Scientist: The surface this nanobody covers is a largely helical patch on a bacterial PIN-domain protein, a putative nucleic acid-binding protein.

The target is: MKIVSNTGPIIALAKIGKLGLLKEIAPEVLIPLTIYRELFAKVGRESQVIDQALADFMRVTEVKEIDPVITIAIAGLDEGEKQAIALASTFSEELVLLLDDRAGRRVAQKLGFSTTGSIGVLLRLKEKGAIENVGLLLSEMRDRGYWLDDKVIEVAKRLAGEND

The starting binder is: EVQLVESGGGVVQPGGSLRLSCVASRITVSDRDMAWYRQTPGNQRDWLATIFSNGRINYADSVKGRFTVSRDNAKNTVYLQMNSLRPEDTALYYCRDIVNNYWGQGTLVTVSS

Backbone model:
């Protein structure tokens, strides 16, 4: 099973030091080439963690020609989400799209893809015993600049069984 | 079959310099995002630097200021200039075509007195 991701979830997990745990969920994590190049157009501390992951469980893949039906369906999304869904559409095997934006997840679901987000990854990791506290990690993500609504954090804590 | 062949490794004293070469066949390095990695005792591969197809270069903090990546498109070669070498730089050094996931066989650098 593969994960295909855009930039946001990868950066978020890297900033809290949990990117390496993605291999507990999937043996291979793919990011589109244009997303990878966009990420590394800027100097940032998380780039080293990402480049290290590329020596292990992550791969950069070029998006090639895709079905025109897919192209039309994703036209209204931001470029990162377009590229992630486009890459996913080139595979016939089972995969999960890792997208944090609601619009992108909705389009991907209508196209028949399984989806998750950064929060879903943390919930899965806790279920597997790889992390102890989802709420603390979400607070850390927000402290490091990742946008998270208080209501979203509260729902995630309830789902994780972390009521205060 | 794509081949990446590293060379230029050897034994050098601390504070010394080496220039590593990565010669490619059946790909054009100027069209690729090419990277240098090293594998140290402890069996861990560490990313060092990436030169993108557009010429931009990113460096790991551990080598920034000491290592320089360049390429010579006429020779289809990527270089790693290593200065102010330290014993902890002793490793097997690899070049890689990131997108196509081709690796060279590596060239050994030993920094010892």
């Amino acid at each position: 099973m593969k994960i295909v991701s855009n930039t946001g979830p990868i950066i978020a997990l890297a900033k809290i030091g949990k990117l390496g745990l993605l291999k507990e969920i999937a043996p291979e994590v793919l990011i589109p080439l244009t997303i990878y190049r966009e990420l590394f157009a800027k100097v940032g501390r998380e780039s080293q963690v990402i480049d290290q992951a590329l020596a292990d469980f992550m791969r950069v893949t070029e998006v090639k020609e895709i079905d025109p039906v897919i192209t039309i369906a994703i036209a209204g999304l931001d470029e990162g989400e377009k590229q992630a869904i486009a890459l996913a559409s080139t595979f016939s095997e089972e995969l999960v799209l890792l997208l944090d934006d609601r619009a992108g997840r909705r389009v991907a679901q209508k196209l028949g893809f399984s989806t998750t987000g950064s929060i879903g990854v943390l919930l899965r990791l806790k279920e597997k015993g790889a992390i102890e506290n989802v709420g603390l990690l979400l607070s850390e993500m927000r402290d490091r600049g990742y946008w998270l609504d208080d209501k979203v954090i509260e729902v995630a804590k309830r789902l994780a069984g972390e009521n205060d | 079959e794509v081949q990446l062949v590293e060379s230029g490794g050897g034994v050098v004293q601390p504070g010394g310099s080496l220039r590593l070469s990565c010669v490619a066949s059946r790909i054009t390095v100027s069209d690729r995002d090419m990277a240098w990695y090293r594998q140290t005792p402890g069996n861990q591969r560490d990313w060092l630097a990436t030169i993108f197809s557009n010429g931009r270069i990113n460096y790991a903090d551990s080598v920034k200021g000491r290592f320089t990546v360049s390429r010579d498109n006429a020779k289809n070669t990527v270089y790693l200039q290593m200065n102010s070498l330290r014993p902890e730089d002793t490793a097997l050094y690899y070049c890689r075509d990131i997108v196509n996931n081709y690796w060279g066989q590596g060239t050994l650098v030993t920094v010892s007195s």

Numbering runs sequentially along each chain, without an antibody scheme. How do the two meet?

Colleague: The binder's CDR2 lies against target Y36 and F40, its CDR3 reaches target L33, L54 and V60, and its framework covers target Q48, D51, Q52 and A55. In CDR1, D33 forms a salt bridge with target R37. All structures and binding effects here are computed, and would need experimental confirmation.

Scientist: What happens to affinity when R56->F and V99->A enter the binder?

Colleague: Predicted affinity rises. In CDR2, F56 rests on target F40, replacing arginine's hydrogen bonds to the F40 and A41 backbone. In CDR3, the smaller A99 still touches target L33. Binder R32 gains a salt bridge with target E62, and binder I98 reaches target L54. Neither mutation can be credited alone, and both enter the parent sequence, the best design so far.

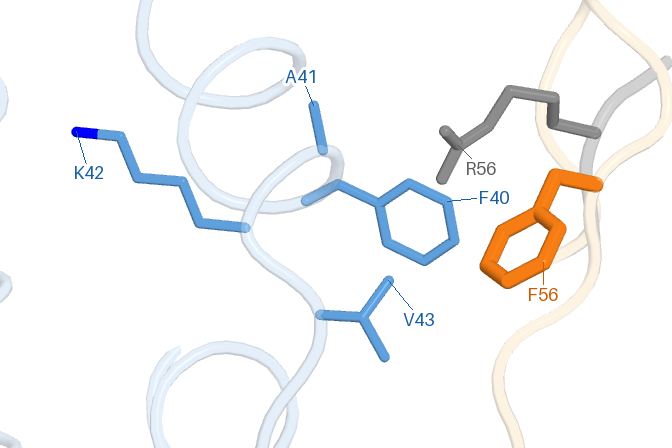
R56->F beside target F40 and A41, with the old side chain gray, the new one orange and target residues blue. Only one of the repeated predictions is pictured each time, with dashes for its possible hydrogen bonds; the text goes by what most predictions agree on, which may be fewer bonds.

Scientist: What happens to binding with N54->W, F56->R and N58->K?

Colleague: Binding is predicted to improve greatly. All three sit in CDR2. W54 lies against target R37, where asparagine has no steady contact, and the restored R56 keeps touching target F40. K58 trades a hydrogen bond to target S47 for packing on F40 and a salt bridge with D51. Lysine plausibly suits this spot by offering a hydrocarbon stem to the ring and a charged tip to the acid. This mutant becomes the parent sequence.

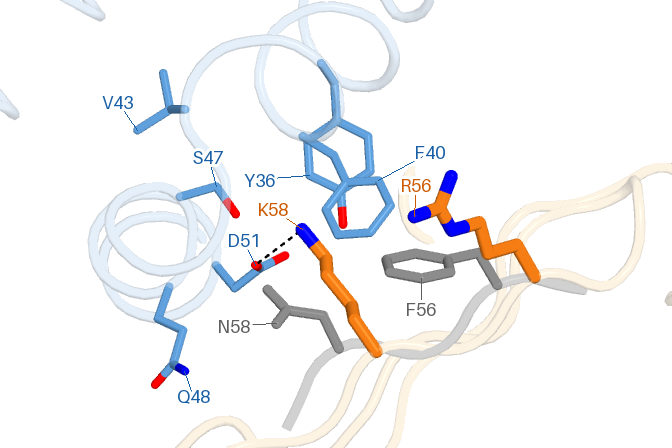
N58->K and F56->R near target F40, S47 and D51.

Scientist: Is A99->G likely to hurt the interaction?

Colleague: Yes, it is predicted to hurt. Glycine gains a backbone-to-backbone hydrogen bond with target E62 but gives up alanine's contact with target L33. The missing methyl group, or a floppier CDR3, may outweigh that bond. Alanine stays.

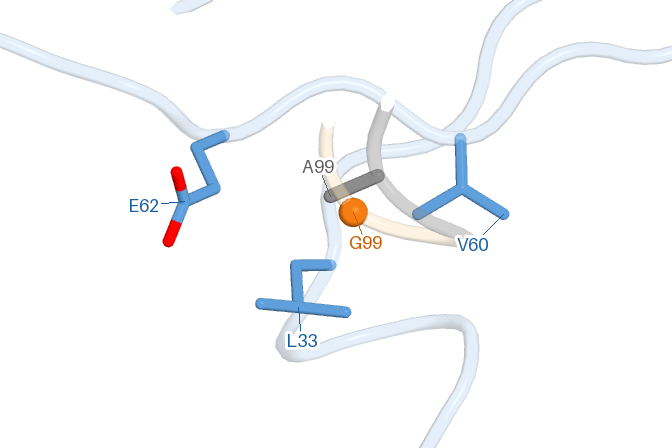
A99->G near target L33, V60 and E62.

Scientist: Would the mutant with F52->M, Y59->H and A99->W be a stronger or weaker candidate?

Colleague: Much weaker, by prediction, so it is dropped. In CDR2, M52 keeps phenylalanine's target partners Y36, R37 and F40, while H59 only grazes target Q48. W99 reaches target R37 as well as L33. However, binder R32 and K58 lose their salt bridges, perhaps because the new side chains disturb the fit.

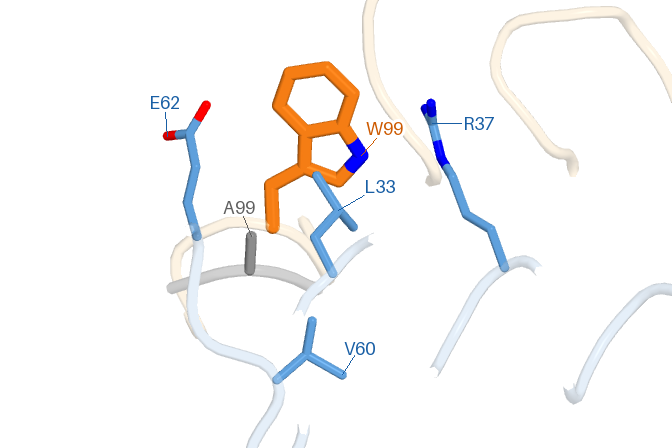
A99->W near target L33, R37 and E62.

Scientist: Characterise the binding outcome of S53->K with A99->L.

Colleague: Severely impaired binding is predicted, and neither is kept. In CDR2, S53 hydrogen-bonds to target R37, whereas the positively charged lysine scarcely meets it. L99 extends its contacts from target L33 to V60, T61 and E62, but binder R32 loses its bridge to E62. Wider contact need not mean a better fit.

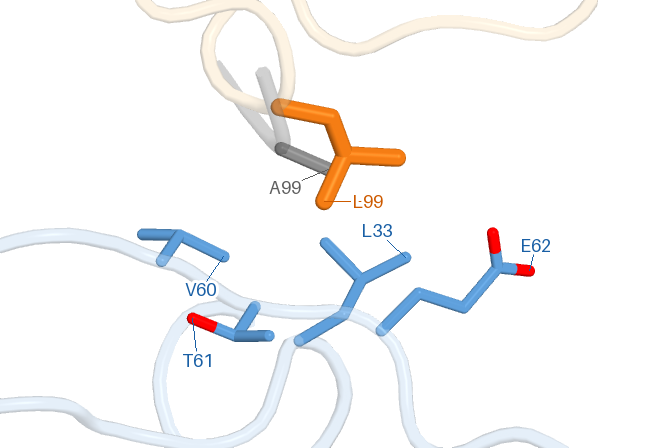
A99->L near target L33, V60, T61 and E62.

Scientist: What do R32->N, I98->V and N101->R do to the strength of the complex?

Colleague: They weaken it in the model. In CDR1, N32 loses the bridge to target E62, and in CDR3 the shorter V98 no longer reaches target L54. Binder R101 gains a salt bridge with target E28, but brings positive charge close to target R59, which asparagine touches without repulsion. Any of these could contribute, and the parent sequence stands.

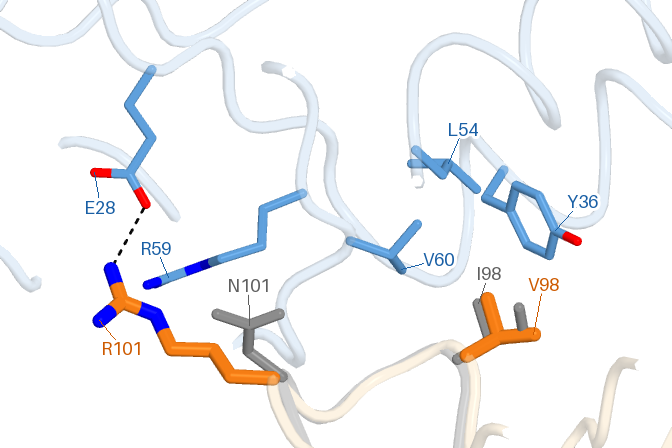
I98->V and N101->R near target E28, L54 and R59.

Scientist: What happens to affinity with S53->R alone?

Colleague: Computed affinity falls sharply. Serine's hydrogen bond to target R37 gives way to two arginines side by side, and binder R32 again loses its bridge. Charge repulsion or excess bulk would fit both this and the lysine mutant. Serine stays.

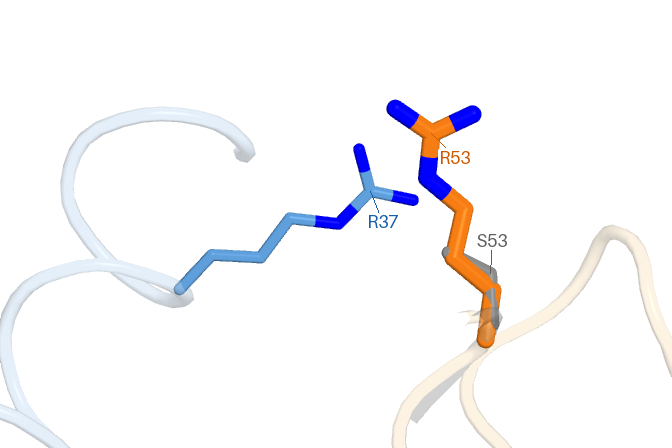
S53->R beside target R37.

Scientist: What happens to binding when the binder carries A99->F?

Colleague: Binding is expected to deteriorate badly. No reliable bound arrangement emerges, so contacts cannot explain it. Given the tryptophan and leucine mutants, I infer that bulk is poorly tolerated beside target L33. Alanine is retained.

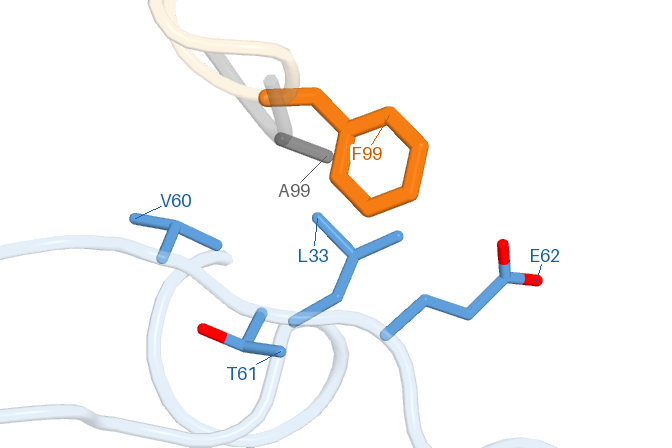
A99->F near target L33, V60 and E62.

Scientist: Are R32->Y and K58->V likely to hurt the interaction?

Colleague: Yes, severely, according to the prediction. They remove the charges that pair with target E62 and D51. That is a plausible cause, though the mutant cannot be placed on the target with confidence. Neither is carried forward.

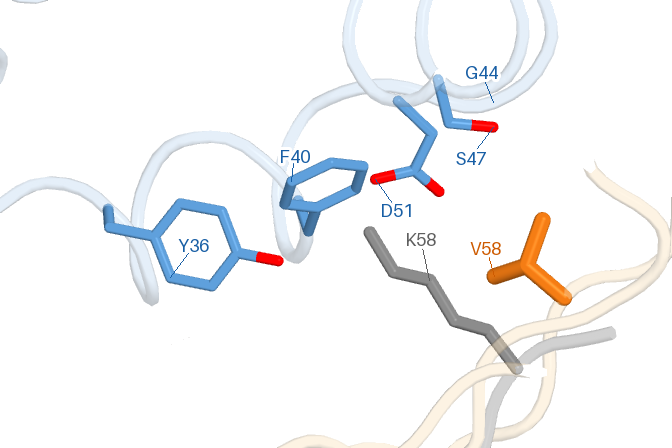
K58->V near target F40, S47 and D51.

Scientist: Would F52->T, W54->Q and R96->N make a stronger or weaker candidate?

Colleague: Weaker, the model suggests. T52 keeps target F40 but loses Y36 and R37, and Q54 also lets go of target R37. In CDR3, N96 loses arginine's packing and hydrogen bond at target L54. Binder K58 loses its salt bridge too. The smaller polar groups seem to cover this surface less well, and the parent sequence stands.

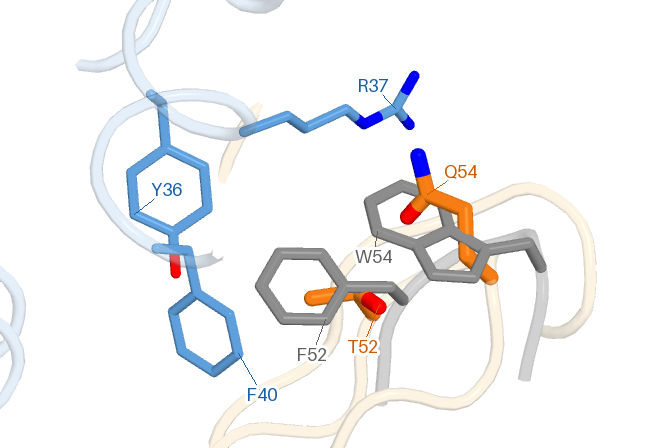
F52->T and W54->Q near target Y36, R37 and F40.

Scientist: Characterise the outcome of I98->T with N101->D.

Colleague: Greatly impaired binding is predicted, with no dependable structure to inspect. In the parent sequence, I98 sits among target Y36, L54 and V60, a hydrophobic cluster that threonine may suit poorly. Aspartate might look a good partner for target R59, but nothing here shows that pairing. Both are discarded.

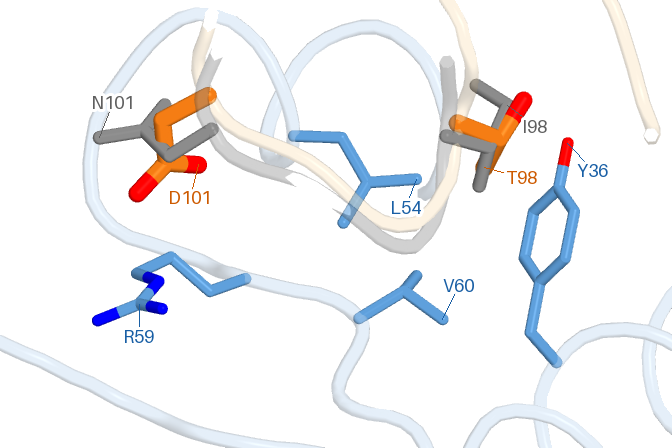
I98->T and N101->D near target Y36, L54, R59 and V60.

Scientist: What do K58->V and N101->D do to the strength of the complex?

Colleague: They weaken the modelled complex greatly, and the binder docks differently. V58 meets target Y36 and V60 instead of lysine's partners F40 and D51, while D101 loses touch with target R59. Both mutants with V58 fare badly, suggesting that lysine helps orient the binder, although neither isolates it. The parent sequence is unchanged.

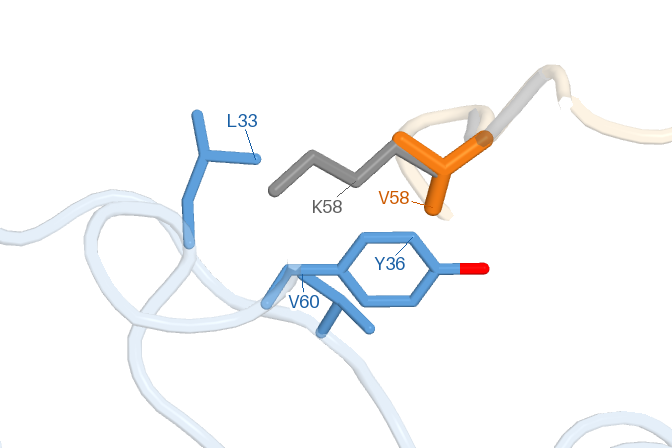
K58->V near target L33, Y36 and V60, with the old binder laid onto the new pose.

Scientist: What happens to affinity with I98->P?

Colleague: Predicted affinity falls steeply, and the binder's placement becomes uncertain. Proline restricts the backbone and lacks isoleucine's reach, so it may disrupt CDR3's fit against target Y36, L54 and V60. Isoleucine stays.

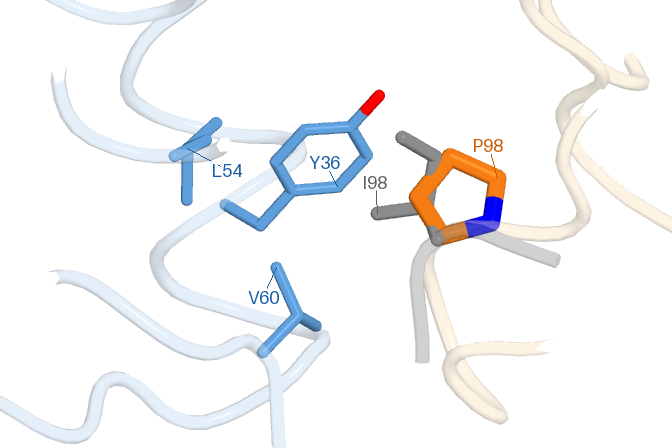
I98->P near target Y36, L54 and V60.

Scientist: What happens to binding when the binder carries R96->Y?

Colleague: Binding is predicted to improve. Tyrosine gives up the hydrogen bond to the backbone of target L54 but still rests against that residue. The contacts alone do not explain the gain; an uncharged ring may suit the leucine better than a partly buried charge. Y96 joins the parent sequence.

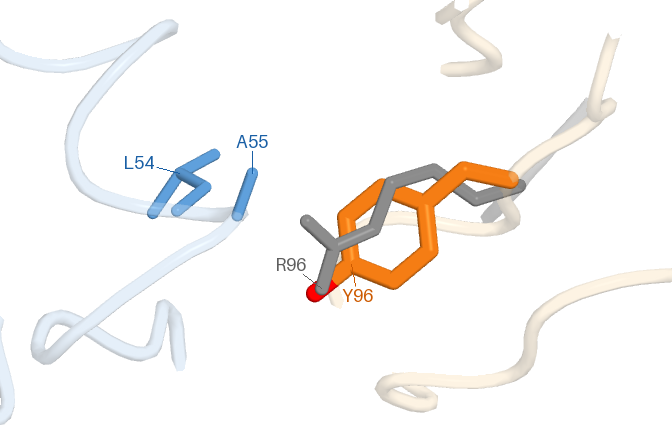
R96->Y beside target L54 and A55.

Scientist: Are Y59->H and I98->Y likely to hurt the interaction?

Colleague: Yes, the predicted harm is large, and no trustworthy pose emerges. Binder Y59 only brushes target Q48, so I suspect that tyrosine at 98 is too bulky for the cluster of target Y36, L54 and V60. However, H59 appears in an earlier poor mutant too and cannot be cleared. Neither is kept.

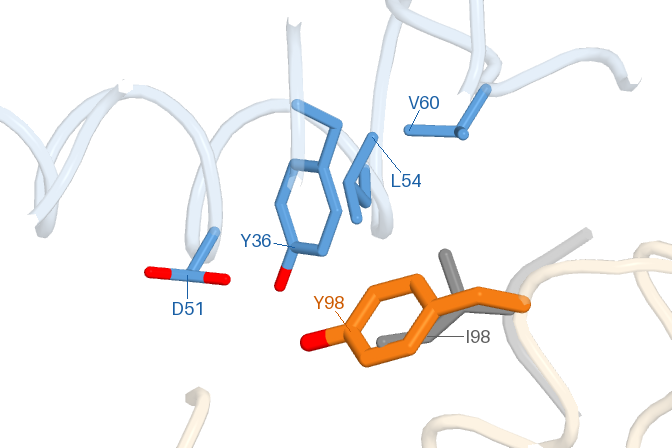
I98->Y near target Y36, L54 and V60, with the mutant laid onto the earlier design's pose.

Scientist: Which design comes out best overall?

Colleague: The one carrying N54->W, N58->K, R96->Y and V99->A. It has a confidently modelled interface and is predicted to bind far better than the start.

Its sequence is: EVQLVESGGGVVQPGGSLRLSCVASRITVSDRDMAWYRQTPGNQRDWLATIFSWGRIKYADSVKGRFTVSRDNAKNTVYLQMNSLRPEDTALYYCYDIANNYWGQGTLVTVSS

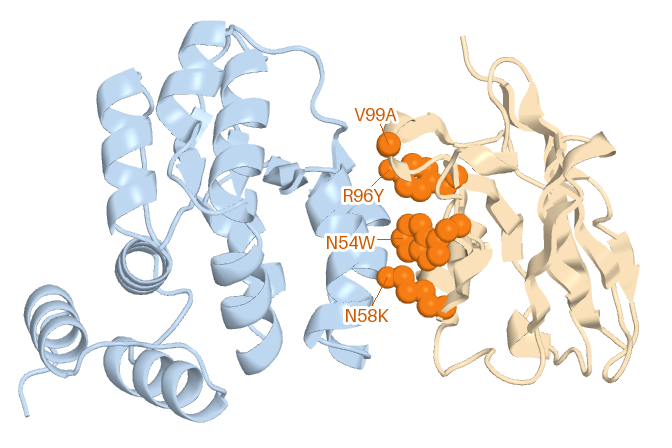
The whole final complex, with the target pale blue, the binder pale orange and side chains that differ from the start as orange spheres.

Scientist: What does this target want from a binder?

Colleague: The predictions favor aromatic side chains at binder 52 and 54 around target R37, which also pairs with binder D33, and lysine at 58 spanning target F40 and D51. In CDR3 they favor tyrosine at 96 against target L54, isoleucine at 98 among target Y36, L54 and V60, and alanine at 99 beside target L33. Binder framework residues Y37, W47 and W103 cover the helix from target Q48 to A55. The preferences at 52, 54 and 58 rest on combined mutations, so they are less certain.

The predictions disfavor long positive side chains at binder 53, either glycine or bulk at 99, the replacements tried for I98, and removal of the charge at 58.